Q: The target is a bacterial protein with a HicB-like antitoxin domain: MKDVNYYDALPWEVQIERDLRKDGSIYYVARHPEFGPVSGPIGTGSTPEEALVELREARRSLIRVLLERGDSIPDPRPVKAAVS
The starting binder is an antibody Fv: VH: EVKLHQSGAELVNPGASVKISCKAPGYLFDGVYTEWVKQRPGHGLEWIGEILIHKGHTNYNEKFKDKATFTADTSSNTAYMQLSSLTSDDSAVYYCAKLGFAYWGQGTTVTVSS VL: DIELTQSPSSMYASLGERVTITCKASQDVEQYLNWFQQKPGKSPKTLIYHSDKLEDGVPSRFSGSGSGQDYSLIISSLEFEDMGIYYCLQDQSKPPTFGGGTKLELK

Computed backbone of the complex, before any changes:
Amino acid sequence: MKDVNYYDALPWEVQIERDLRKDGSIYYVARHPEFGPVSGPIGTGSTPEEALVELREARRSLIRVLLERGDSIPDPRPVKAAVS
Amino acid sequence: EVKLHQSGAELVNPGASVKISCKAPGYLFDGVYTEWVKQRPGHGLEWIGEILIHKGHTNYNEKFKDKATFTADTSSNTAYMQLSSLTSDDSAVYYCAKLGFAYWGQGTTVTVSS
Amino acid sequence: DIELTQSPSSMYASLGERVTITCKASQDVEQYLNWFQQKPGKSPKTLIYHSDKLEDGVPSRFSGSGSGQDYSLIISSLEFEDMGIYYCLQDQSKPPTFGGGTKLELK
């Protein structure tokens, strides 16, 4: 059975952007494009590393909800298998 | 079952403000945006913006930047949208949504009296 | 902003008929196009995401197709519960934008 750990281990692409808080301080926003531009998990932090940690926690939480509902989960793997 | 629950209908005076709530179930929706949408007859559906509840990170449609303000209460997993300086153009049904608009709230009707 | 033009704005159809609703984007939305149904007094309900993927729990008579700027929602055999207003939405870029809607009424 495919569980949260199975999907969490897939090769998700990461996009990180730098942004500004209202007080002018810098923070980072990380996302996985495979979930689409609007619906995916978001991680934020004062460093890219913090944003990535938060992104993983958000991804795991989202996968858990999708599995419980029986909803489809994106597959970041290529459609074609690699030639060995 | 996952459902978004919005606060009730509002009848308000011009120039006033109103605050609409949207409660999502539990911590399982941490880390995804809550979206806000406006619906008026004849003007269709318009995206107002979004907030990440646990972090307060926001993105606003430029059209609504001076009209809407997003806040959140992480302990109750609730997003809020405040609409300010209300006019008749603000009379609409307002929705929250999550997961790329897969889940919608029931809508909150705001009526600005004449 | 990306403009979405739906056609037709309204239509009448009979039970069992095939219905096609179109949505044309002002630029390529790379299949980030979704379809929603809204019944009177109700919130929108997602039918199709990513141009042609059926949301869980949506009847198989609904399907979507398209790429680039041109997209379609198809109901293969209209049923009474399919009456309502249908919207397309692009979420390829922010702000996400909606089509003007197509009102589907029983003939």
How does it sit?

A: The structures and binding outcomes here all come from computation, with nothing measured. Numbering is sequential along each chain; H: and L: mark the binder's heavy and light chains, and unprefixed residues are the target's.

The Fv gathers around a target loop. H:E35, H:F101 and L:D91 surround V38, while H:Y33 and H:L52 lie against I42, whose backbone hydrogen-bonds to that of H:G31. H:H57 hydrogen-bonds to Y27, H:K55 forms a salt bridge with E54, and H:V32 and H:L99 cover the helical residue L62.

Q: What do L:Y32F, L:D91T and L:Q92N do? The tyrosine grazes P33 and G36, the aspartate meets V38, and the glutamine brushes P37.

A: Predicted affinity rises, making this variant the baseline. L:F32 settles against E34, F35 and G36, L:T91 stays on V38, and L:N92 remains peripheral. Removing a charge beside the nonpolar V38 may help, though no replacement is isolated.

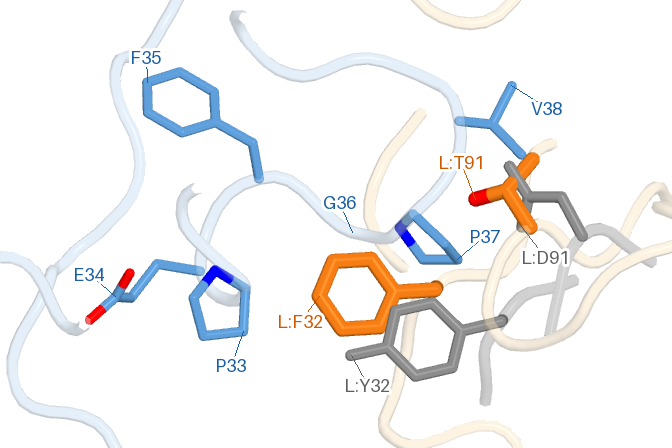
L:Y32F and L:D91T are shown beside P33 through V38, with old side chains gray, new ones orange and target residues blue. Throughout, dashed lines are the polar contacts of just the one model drawn; the text counts only contacts that most of the models share.

Q: And H:Y33P with L:K94Y? The tyrosine rests on I42; the lysine touches P37 and V38 and hydrogen-bonds to the P37 backbone.

A: The modelled interaction gets stronger, and both join the baseline. H:P33 contacts S39 and I42, L:Y94 covers V38, and H:E35 and H:G100 gain hydrogen bonds to S39. Together, the rings may seat the target loop more snugly.

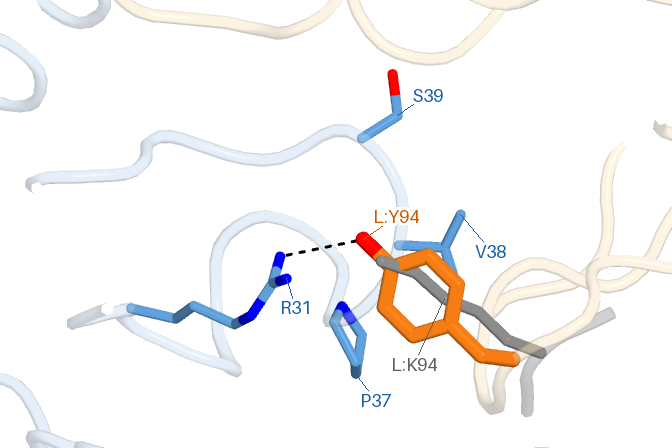
L:K94Y is shown with P37, V38 and S39.

Q: What about H:F29L, H:G31L, H:K55R and L:E30R? The phenylalanine lies on A58 and S61, the glycine bonds to I42, and the lysine and glutamate pair with E54 and R77, respectively.

A: Predicted affinity falls, so the baseline stays. H:L29 loses steady contact, H:L31 trades the I42 bond for contact with S61, and H:R55 keeps the E54 bridge. L:R30 cannot pair with the positive R77. Losing that bridge and the backbone bond plausibly contributes.

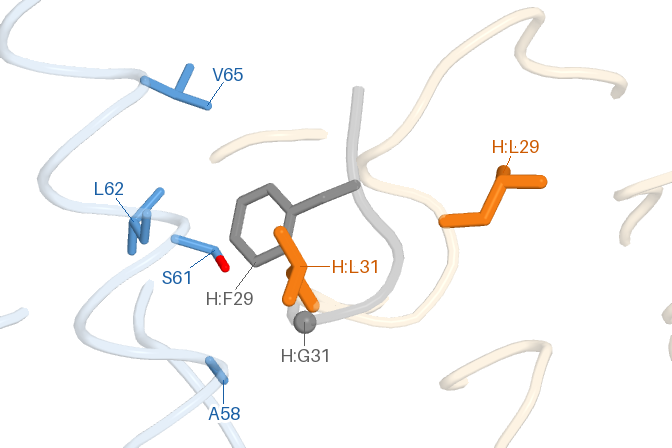
H:G31L and H:F29L appear near A58, S61, L62 and V65.

Q: How do L:D56R and L:Y94G fare? The aspartate has no lasting contact, and the tyrosine covers V38.

A: The modelled interaction gets weaker, and neither is kept. L:R56 reaches R69 and bonds to its backbone, but L:G94 has no side chain to offer V38. That loss probably outweighs the gain.

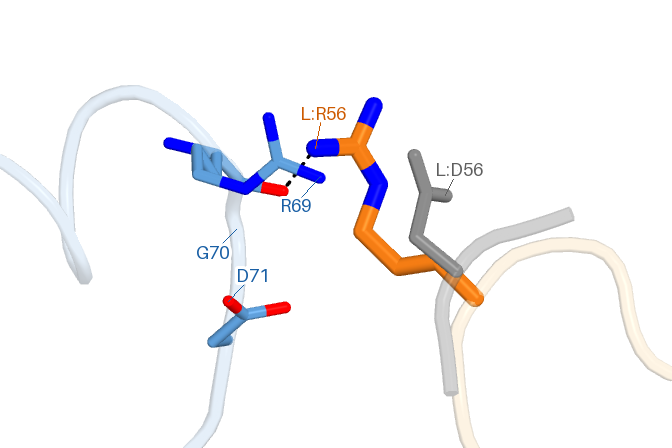
L:D56R is drawn with R69, G70 and D71.

Q: Suppose the replacements are H:V32L, H:H57A, L:K53S and L:N92F? The valine touches L62, and the histidine bonds to Y27 while lying across V29, I42 and T44. The lysine only skims S72, and the asparagine P37 and V38.

A: This variant is set aside because predicted affinity falls. H:L32 still meets L62 and both light-chain positions stay marginal, but H:A57 merely grazes T44. Stripping the histidine ring from the target's strands is a likely cost, as is the loss of H:G31's bond to I42.

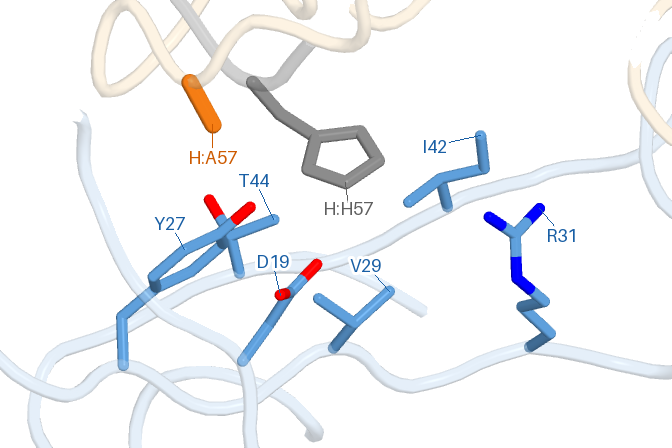
H:H57A is shown with Y27, V29, I42 and T44.

Q: What of H:L52I and L:F32W? The leucine sits on I42, the phenylalanine on E34, G36 and P37.

A: The baseline holds, as the modelled interaction gets weaker. H:I52 keeps I42 and L:W32 adds F35, but the bridge from L:E30 to R77 and the bond from H:G100 to S39 disappear. The altered shapes may displace other contacts.

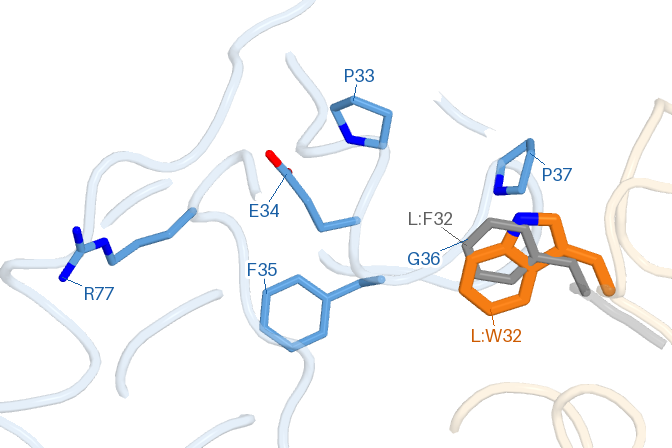
L:F32W appears with P33 through P37 and R77.

Q: And H:K55R alone, where the lysine pairs with E54?

A: Predicted affinity is essentially unchanged, so lysine stays. Arginine bridges to both E54 and E57, but the extra pairing may only repay the cost of shedding water.

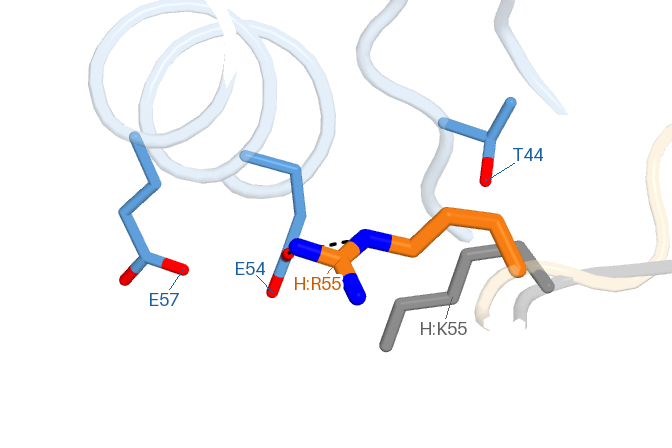
H:K55R is drawn beside T44, E54 and E57.

Q: What happens with H:F29W, H:H57G and L:Y94F? The phenylalanine contacts A58 and S61, the histidine Y27, V29, I42 and T44, and the tyrosine V38.

A: Predicted affinity falls sharply, and the variant is dropped. The binder cannot be placed reliably, so there are no contacts to explain why. Losing the histidine is a suspect, given the variant containing H:H57A.

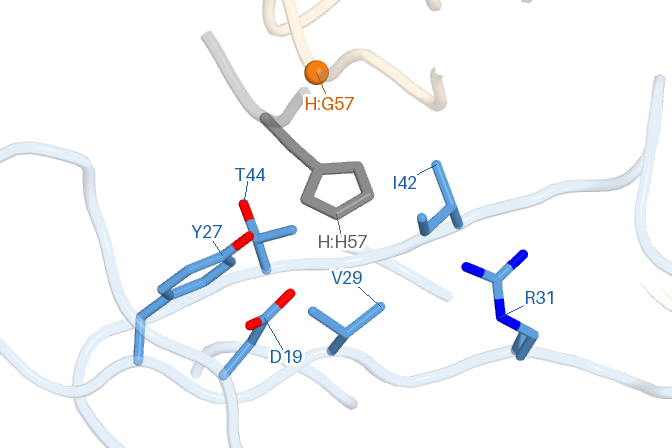
H:H57G is shown with Y27, V29, I42 and T44.

Q: How about H:F29H and H:P33I? The phenylalanine leans on A58 and S61, the proline on S39 and I42.

A: The modelled interaction gets weaker, leaving the baseline as it is. H:H29 moves to V65 and H:I33 keeps proline's partners, but H:G31 and H:G100 lose their bonds to I42 and S39. Proline may hold a backbone shape that supports those bonds.

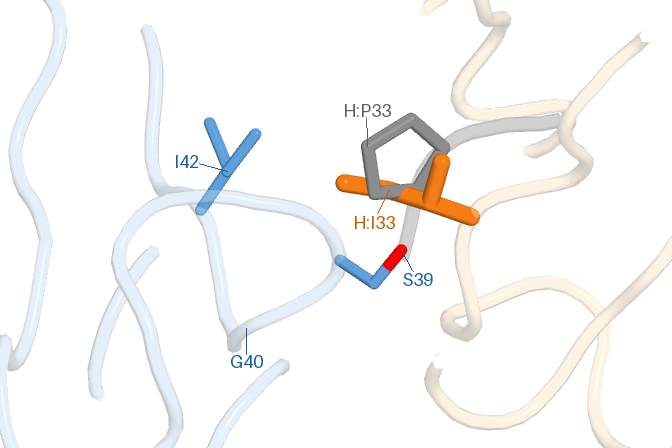
H:P33I appears beside S39, G40 and I42.

Q: What does L:Y94N do by itself, replacing the ring on V38?

A: Predicted affinity falls steeply, and tyrosine is retained. Asparagine hardly reaches V38, and the bonds from L:T91 to V38 and H:E35 to S39 vanish, although H:W47 and H:E50 gain contacts. This single replacement suggests that V38 needs a broad nonpolar face here.

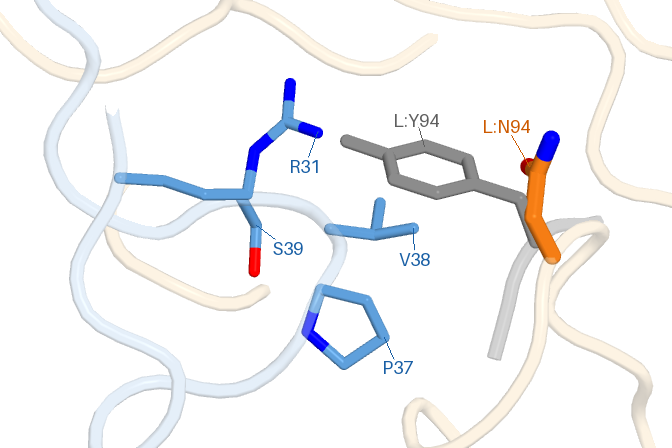
L:Y94N is drawn with P37, V38 and S39.

Q: And H:L28P, where the leucine has no steady partner?

A: The modelled interaction gets stronger, giving a new baseline. Proline lies against S61 and V65, H:F29 shifts to V65, H:Y27 hydrogen-bonds to R64, and H:L99 reaches R69. Proline's restricted backbone probably arranges CDR-H1 along the target helix.

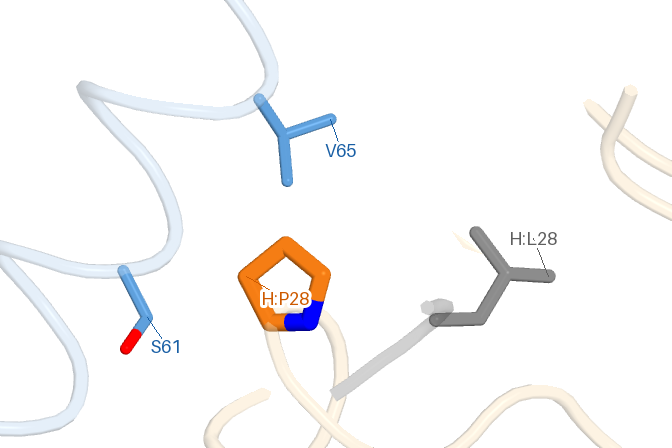
H:L28P is shown near S61 and V65, with the old binder laid onto the new pose.

Q: What follows from H:P28S, H:F29L, H:G31K and L:F32Y? The proline touches S61 and V65, H:F29 touches V65, the glycine bonds to I42, and L:F32 covers G36 and P37.

A: The modelled interaction gets much weaker, and none is carried forward. H:S28 lets go of the helix, H:L29 only brushes V65, and H:K31 meets A58 but lacks the I42 bond. L:Y32 gains a bond to the P33 backbone. Removing both proline and glycine may undo the shape of CDR-H1.

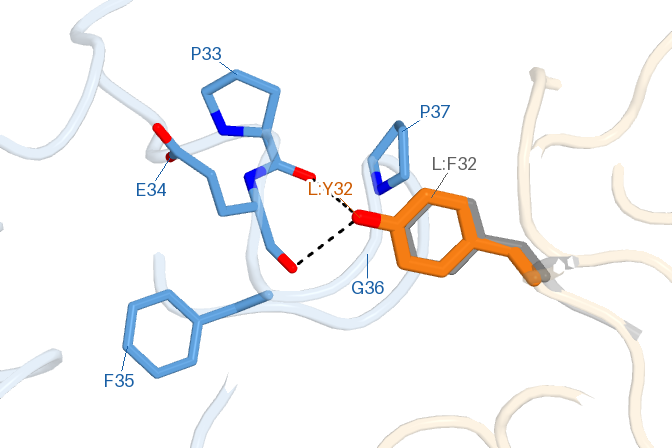
L:F32Y appears alongside P33 through P37.

Q: What about H:F29L, H:K55R, L:Y94F and L:P96S? The phenylalanine meets V65, the lysine pairs with E54, and both light-chain residues rest on V38.

A: Predicted affinity rises, and all four enter the baseline. Each keeps its partner, while L:F94 adds P37, H:W47 meets V38 and H:V32 reaches P41. A closer fit around the loop may explain it, but the credit cannot be divided. Three of these replacements also occur in losing variants, so a group's result does not judge each member.

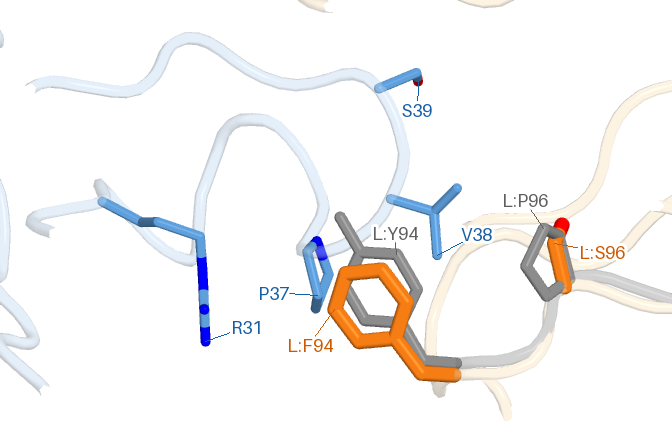
L:Y94F and L:P96S are drawn with P37, V38 and S39.

Q: How does L:F32N fare, given that the ring lies on E34, F35 and G36?

A: The modelled interaction stays about level, and phenylalanine remains. Asparagine touches G36 and hydrogen-bonds to the P33 and G36 backbones, apparently making up for the lost ring contacts.

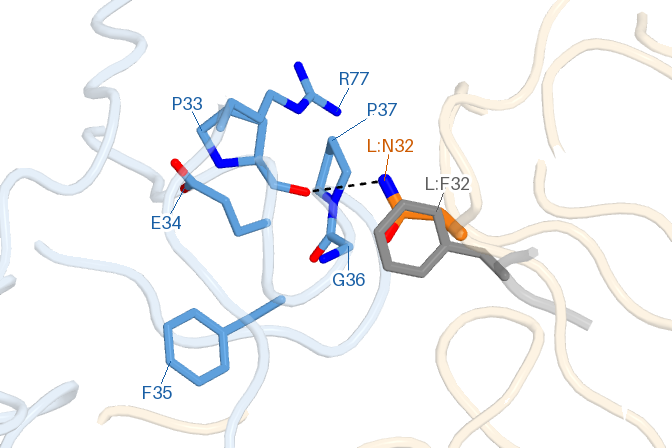
L:F32N is shown with P33 through P37 and R77.

Q: And H:L29F, H:E50V and H:Y103F? The leucine touches V65, the glutamate bonds to the S39 backbone, and the tyrosine both rests on and bonds to R69.

A: Predicted affinity falls, so the baseline stands. H:F29 keeps V65, but H:V50 loses contact and H:F103 touches R69 without a hydrogen bond. L:T91 also loses its bond to V38. The missing bonds are a likely cause.

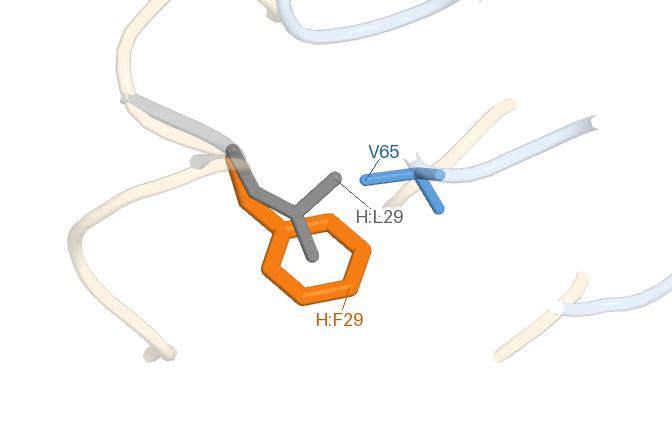
H:L29F appears beside V65.

Q: Which design comes out best overall?

A: The one carrying H:L28P, H:F29L, H:Y33P, H:K55R, L:Y32F, L:D91T, L:Q92N, L:K94F and L:P96S. Its predicted affinity is far above the starting design's, and its interface is modelled with confidence. Its sequence is: VH: EVKLHQSGAELVNPGASVKISCKAPGYPLDGVPTEWVKQRPGHGLEWIGEILIHRGHTNYNEKFKDKATFTADTSSNTAYMQLSSLTSDDSAVYYCAKLGFAYWGQGTTVTVSS VL: DIELTQSPSSMYASLGERVTITCKASQDVEQFLNWFQQKPGKSPKTLIYHSDKLEDGVPSRFSGSGSGQDYSLIISSLEFEDMGIYYCLQTNSFPSTFGGGTKLELK

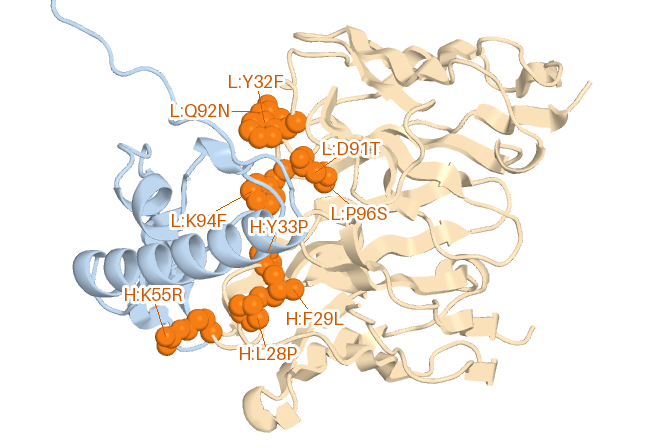
The final complex is shown with the target pale blue, the binder pale orange and side chains that differ from the start as orange spheres.

Q: What does this target want from a binder?

A: The predictions favor enclosing the loop from P37 to I42. Around V38, that means an aromatic ring at L:94, supported by H:W47 and the uncharged L:T91 and L:S96. Along CDR-H1, they favor proline at H:28 against the helix and, on evidence from grouped replacements, proline at H:33 and glycine at H:31 with its backbone bond to I42.

They also lean toward keeping the surrounding polar contacts: H:H57 with Y27, H:E50 with S39, H:Y103 with R69, and L:E30 with R77. There is latitude for lysine or arginine at H:55, opposite E54, and for phenylalanine or asparagine at L:32. They disfavor small side chains at L:94 or H:57, bulk at H:31, and new peripheral contacts that come at the expense of the central loop.